Side-chain edits in a minibinder against an actinomycete maleylpyruvate isomerase N-terminal domain-containing protein

The target, possibly one domain of the full protein, had the sequence: MSKLDEVLADLEVEGEQLESLVASLSDQQWHMPTPAEGWTIAHQIAHLAWTDEAAVMAATNQQGWNELVLRADGDLSTLVDAGASTGAKTSRTELLARWRITRMLLAKTLRAQPESRRLPWFGQPMSLTSMATARLMETWAHGLDVA

The starting design, a 94-residue minibinder, had the sequence: MDEELLEAYLEFFRRVFRKHGDFSPEELEYAEDAFEELYENYADDDEKAAKFLEKIVAKYSGSAGSRPEDRELLFLVAMFFRKFLKFLRRRRRR

Co-folded model of the target and the binder:
């Protein structure tokens, strides 16, 4: 089992745990503020889905990635917040379905890349294993915000 | 409560680092000491925490023979720990 496969397995478990936690919440709890300023639990999940989509784009759509970087130039935080806010306006059912799809697509996308592939990313390029690890760490950290 | 959260982050960090497998035991111990120092001394000062983390990353990035994967993991750890410090400050103010 490669290091990438091990990290992706951990990511799958972490994502399933967080999904179960948020699926059990009431609609009121779903919209409760979190320690992240201005973000509800819905925003947290929307951000995870958005970031998965960005990573898939970095791996499979260089033109779309380049356009995303141009939009983020000088103000990544505003772009990230807009993605979270837009996703948070969708229903919980739609958002969880989207995030389940993005989690699965990310894992499949990374597995399909040549082992030595390095993905462009905000800041500096990342190996496939580092990308998966970043997604694992973010999923775990946002789970603490929900718990 | 804050002490329990710090330990949870350190345990998660150890698990991630061991699976990535790229650092010596001495480097892991140094990183854990750095996390504790950040928590104890810089938790309420974002700018100082960021500068401290940049200094740690620069130290390991400048070592002879360091791998790109090791530098990437250090950047991930630095970004992750900055989020953790922000999280702890929000909880402490409640």

The site centred on a helical stretch of the target from Thr129 to Asp145, where hydrophobic Leu136, Met137, Trp140 and Leu144 lay among polar and acidic residues. Beside it were a loop running from Arg118 to Ser127, another from Thr34 to Glu37, and an N-terminal helix bearing Lys3, Glu6 and Asp10. The binder faced this surface with its first and fourth helices. Every structure and outcome described here was computed, and no binding was measured. Each candidate was made by editing the running best, initially the starting design, and was compared with it.

The first candidate combined p.Ala8Ile and p.Arg91Leu. Binder Ala8, in helix 1, rested against target Trp140, while Arg91, in helix 4, only grazed target Leu144. The predicted effect was negative, and no reliable pose emerged. A branched isoleucine may have fitted poorly beside the tryptophan, but the two edits could not be separated.

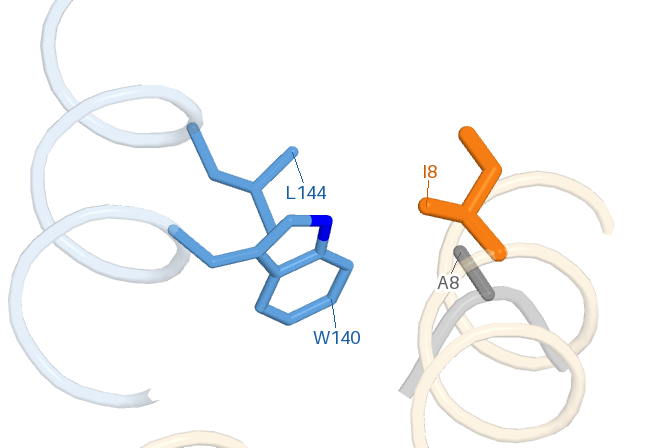
The p.Ala8Ile edit beside target Trp140 and Leu144, with the old side chain in gray, the new one in orange and target residues in blue. Dashes in these pictures mark polar contacts in a single prediction; the text goes by what most predictions agree on, which may be fewer bonds.

Next, p.Lys19Ala shortened a helix 1 lysine that formed a salt bridge with target Asp10. This candidate was predicted to bind worse and could not be placed with confidence. Alanine has neither the reach nor the charge to pair with an aspartate, so loss of the bridge was the likely cause.

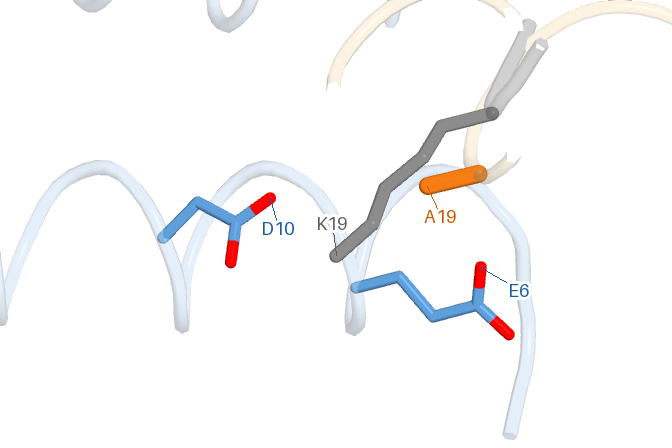
The p.Lys19Ala edit with target Glu6 and Asp10.

The edit p.Phe12Ile replaced a helix 1 ring that lay against target Leu136, Met137 and Trp140. The modelled interface deteriorated, leaving the pose uncertain. Isoleucine is also hydrophobic, which suggested that this patch needed the size or flat face of the ring as well.

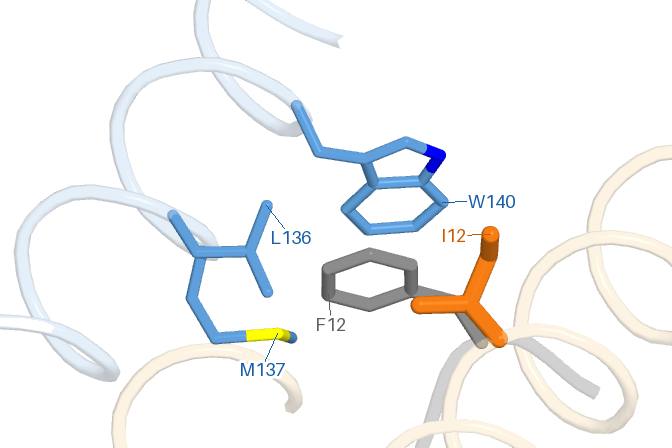
The p.Phe12Ile edit with target Leu136, Met137 and Trp140.

In helix 4, p.Glu72Lys was paired with p.Phe75Ile. Binder Glu72 formed a salt bridge with target Arg118 and hydrogen bonds with Ser127 and Ser130, and binder Phe75 leaned on target Gln124. The pair was predicted to weaken binding, and its placement was unreliable. A lysine facing an arginine would be expected to repel it, although removing the ring may also have contributed.

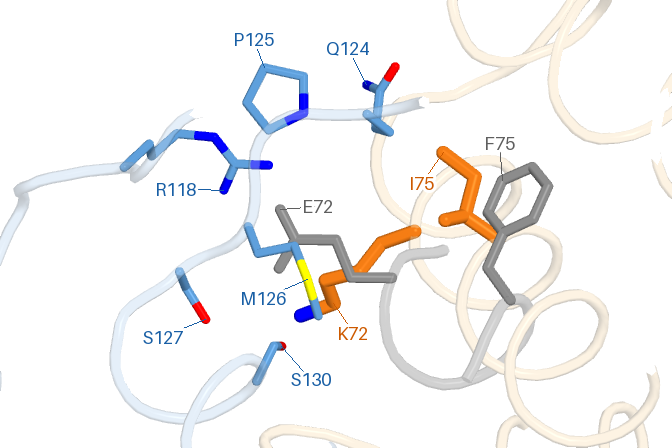
The p.Glu72Lys and p.Phe75Ile edits near target Arg118, Gln124, Ser127 and Ser130.

Another candidate carried p.Lys19Arg and p.Leu76Arg. Binder Lys19 paired with target Asp10, while Leu76, in helix 4, nestled among target Met126, Ser130, Thr133 and Ala134. The result was computed to be unfavorable, with no trustworthy pose. Arginine preserved the charge at position 19, so forcing a charge into the leucine's uncharged surroundings seemed the likelier problem, though neither edit was tested alone.

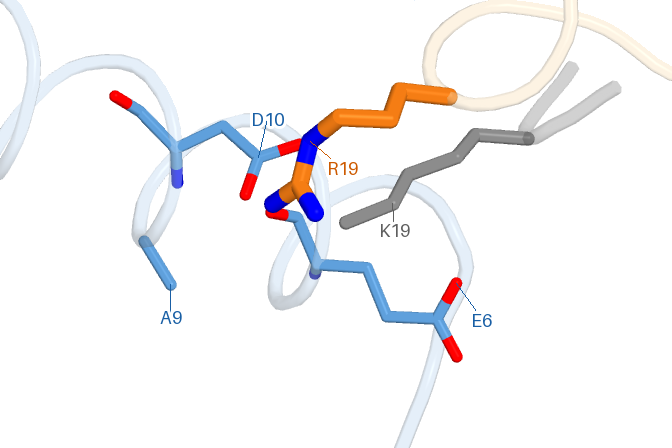
The p.Lys19Arg edit near target Glu6, Ala9 and Asp10, with the variant laid onto the earlier design's pose.

The edits p.Ala8Lys and p.Arg91Asn revisited the binder residues that rested on target Trp140 and skimmed Leu144, respectively. Predicted binding was essentially unchanged, and the starting design remained the running best. Lys8 brushed target Trp140 and Leu144, while Asn91 made no lasting contact. Position 8 could evidently hold a larger residue, perhaps because a flexible lysine can bend toward solvent.

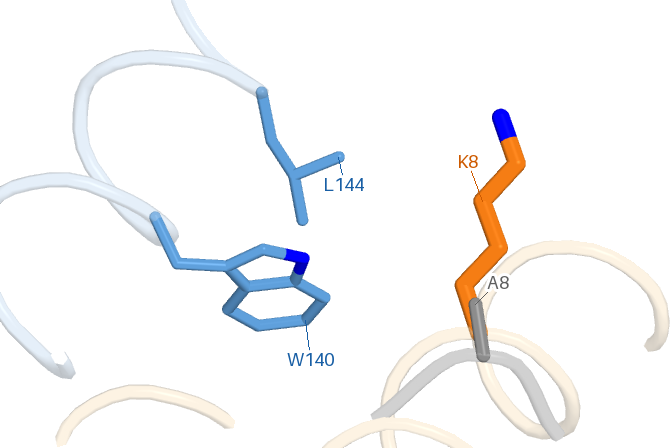
The p.Ala8Lys edit with target Trp140 and Leu144.

The following candidate joined p.Arg71Leu to p.Glu72His. In helix 4, Arg71 had only a glancing contact with target Gln124, whereas Glu72 engaged target Arg118, Ser127 and Ser130. The predicted effect was negative, and the pose could not be trusted. Histidine, like lysine earlier, lacked the negative charge that complemented the arginine, a plausible explanation that the accompanying edit left unproven.

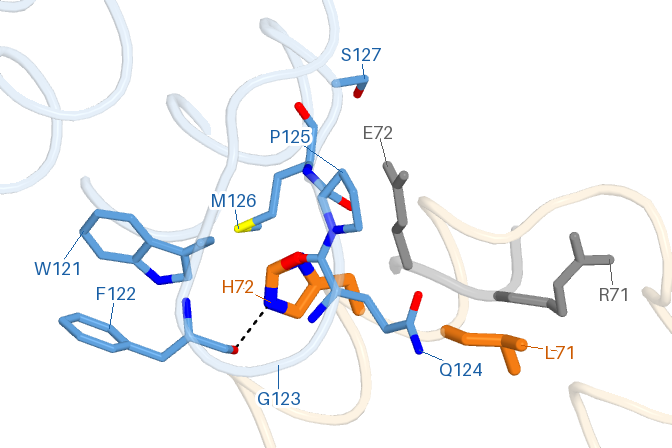
The p.Arg71Leu and p.Glu72His edits beside the target loop from Trp121 to Ser127.

With p.His20Asp and p.Phe75His, both binding helices were altered. Binder His20 made a backbone hydrogen bond with target Lys3, and binder Phe75 lay against target Gln124. The candidate was predicted to bind worse and gave no dependable pose. The earlier contacts did not settle why, though an added acid near target Asp10 or a more polar ring at position 75 could have been responsible.

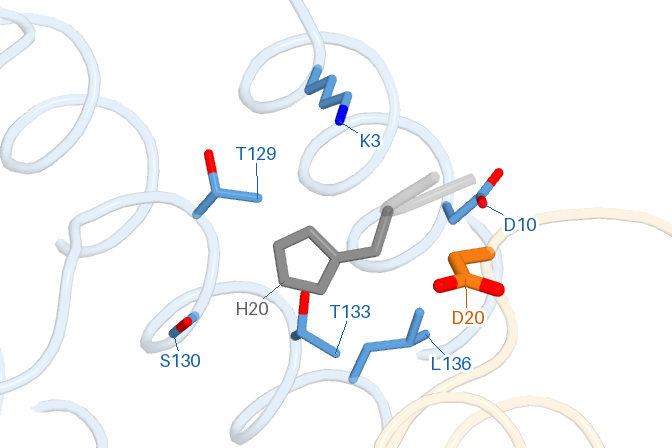
The p.His20Asp edit near target Lys3, Asp10, Thr129 and Ser130, with the variant laid onto the earlier design's pose.

The single edit p.Phe12Asn put a small amide where the binder's ring had covered target Leu136, Met137 and Trp140. It was computed to be unfavorable, again without a credible pose. Since a polar and an aliphatic replacement had both fared worse, the patch appeared to prefer a broad aromatic side chain.

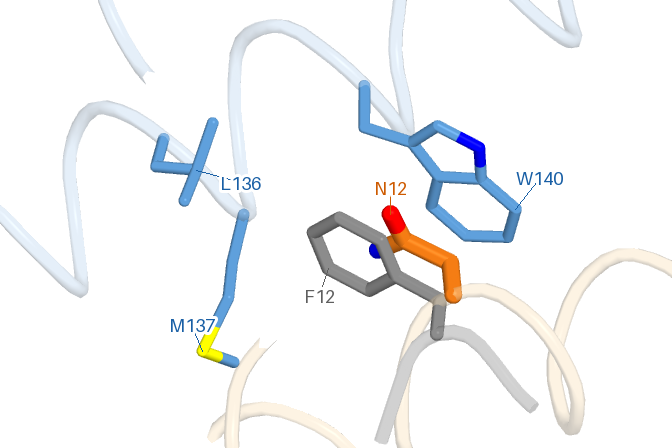
The p.Phe12Asn edit with target Leu136, Met137 and Trp140.

In p.Lys83Leu, a helix 4 lysine that formed a salt bridge with target Glu138 became hydrophobic. The modelled interface improved greatly, and this candidate became the running best. Leu83 settled against target Met137, Glu138 and Ala141. Elsewhere, binder Met79 gained contact with target Ala134 and Met137, and binder Phe75 with target Met126. Burying nonpolar surface probably seated the helix more closely and outweighed the lost salt bridge.

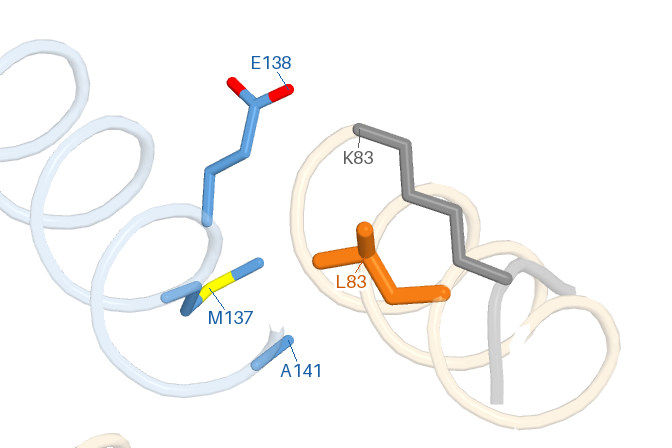
The p.Lys83Leu edit with target Met137, Glu138 and Ala141.

On this background, p.Phe17Arg and p.Phe80Tyr were introduced together. Binder Phe17, in helix 1, touched target Met137, and Phe80, in helix 4, touched both Met137 and Trp140. The pair was predicted to weaken binding severely, and no convincing pose remained. Each edit brought a polar group to the methionine's hydrophobic surroundings, and either might also have disturbed packing between the binder's helices.

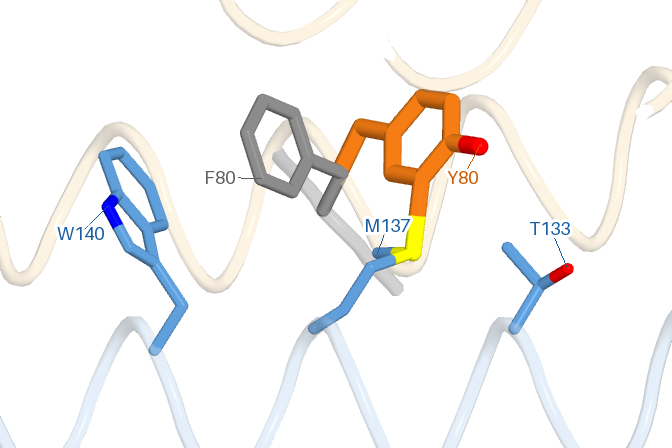
The p.Phe80Tyr edit with target Thr133, Met137 and Trp140.

The next candidate comprised p.Glu72Asp and p.Phe87Gln. Binder Glu72 bonded to target Arg118, Ser127 and Ser130, while Phe87, farther along helix 4, lay against target Ala141, His142 and Asp145. The predicted effect was positive, and both edits passed into the new running best. Asp72 kept the salt bridge and hydrogen bonds, and Gln87 stayed against target Asp145. Binder Pro68 gained contact with target Arg118 and Leu76 with target Met137, although Leu83 lost its contact with that methionine. The shorter acid may have let the target loop approach, or the amide may have suited Asp145 better than a ring did.

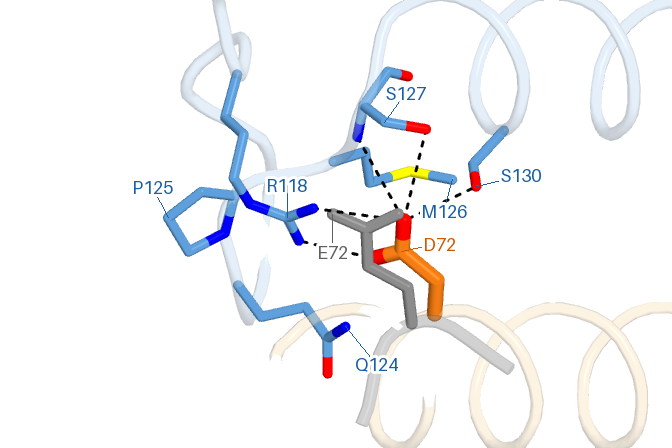
The p.Glu72Asp edit with target Arg118, Met126, Ser127 and Ser130.

The edits p.Ser24Asp and p.Arg67Ser changed binder loop residues that had no persistent contact with the target. This candidate was predicted to bind better and became the running best, retaining both. Neither new residue made steady contact either. However, binder Leu83 regained target Met137 and Gln87 formed a hydrogen bond with target Asp145, while Phe80 lost target Trp140. Any benefit was presumably indirect, through loop shape or overall charge, and the contacts did not reveal its origin.

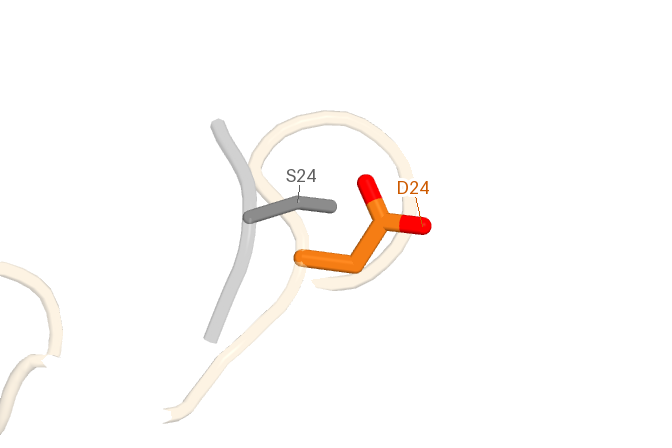
The p.Ser24Asp edit, with no target residue close enough to be drawn.

Helix 4 was then given p.Leu83Val and p.Gln87Met. Binder Leu83 pressed on target Met137 and Ala141, and Gln87 made hydrogen bonds with target Asp145 and the backbone of Ala141. The modelled interface deteriorated sharply. Val83 scarcely reached Ala141, Met87 touched Asp145 without hydrogen bonding, and binder Arg90 lost contact with target Thr34. The valine was probably too short and the methionine unable to replace the amide's bonds, though their separate costs were unknown.

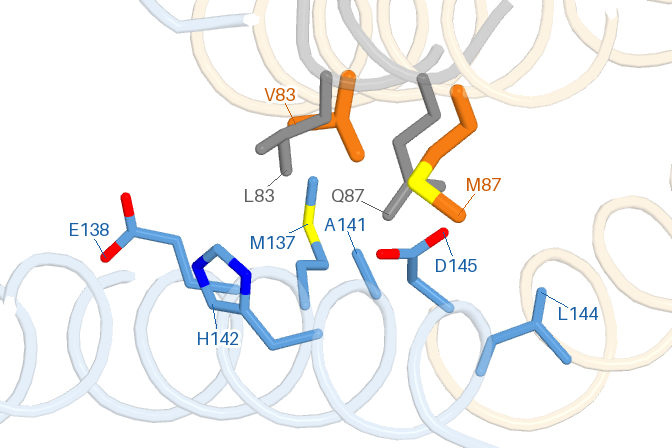
The p.Leu83Val and p.Gln87Met edits with target Met137, Ala141 and Asp145.

Also in helix 4, p.Leu76Phe was combined with p.Lys86Leu. Binder Leu76 sat among target Ser130, Thr133, Ala134 and Met137, and Lys86 formed a salt bridge with target Glu37. The result was computed to be strongly unfavorable. Phe76 kept the leucine's contacts and added target Met126, while Leu86 gave up the bridge to touch target Pro35 and Ala36. Binder Ala8 and Phe80 regained target Trp140, but Val16 lost target Leu136 and Leu83 lost target Met137. The larger ring may have shifted the helices, or the lost bridge may have mattered more than the new packing.

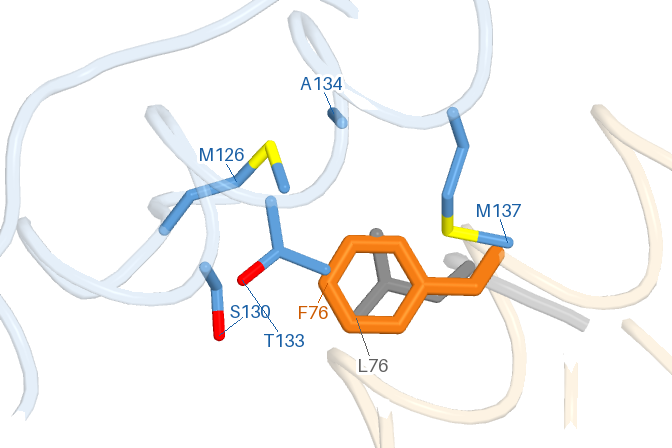
The p.Leu76Phe edit with target Met126, Ser130, Thr133, Ala134 and Met137.

The edit p.Arg94Gln altered the binder's C-terminal residue, which made only slight contact with target Asp145. The predicted effect was neutral, and the edit was not kept. Gln94 had no stable partner on the target, consistent with a loose chain end that contributed little.

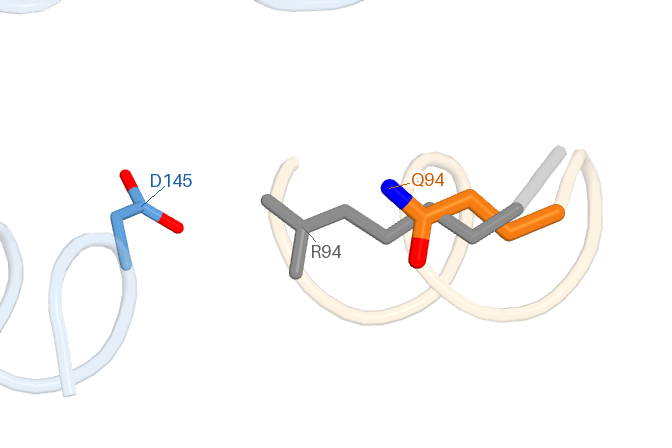
The p.Arg94Gln edit with target Asp145.

The best design overall carried p.Ser24Asp, p.Arg67Ser, p.Glu72Asp, p.Lys83Leu and p.Phe87Gln. It was predicted to bind far better than the starting design, with a confidently modelled interface, and had the sequence: MDEELLEAYLEFFRRVFRKHGDFDPEELEYAEDAFEELYENYADDDEKAAKFLEKIVAKYSGSAGSSPEDRDLLFLVAMFFRLFLKQLRRRRRR

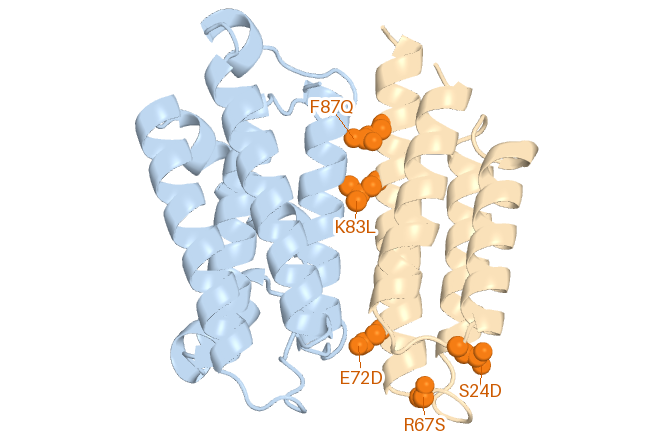
The whole final complex, with the target in pale blue, the binder in pale orange and side chains that differ from the start as orange spheres.

Taken together, the predictions favored a hydrophobic centre built around target Met137. The clearest evidence, from single edits, supported leucine over lysine at binder position 83 and phenylalanine at position 12, against target Leu136, Met137 and Trp140. Binder Phe17, Leu76, Met79 and Phe80 also gathered around the methionine, while Tyr9 covered target Trp140 and Leu144 and Phe75 met target Trp121 and Met126.

Around this centre, the predictions favored matched polar partners: binder Lys19 for target Asp10, an acid at position 72 for target Arg118, Ser127 and Ser130, Gln87 for target Asp145 and the Ala141 backbone, and Lys86 for target Glu37. Only the first of these was tested in isolation. The predictions argued against shrinking Phe12 or Lys19 and, less directly, against removing the acid at 72, shortening Leu83, enlarging Leu76 or placing polar groups at 17, 76 or 80. Binder positions 8, 91 and 94 tolerated polar replacements and appeared to carry little of the modelled interface.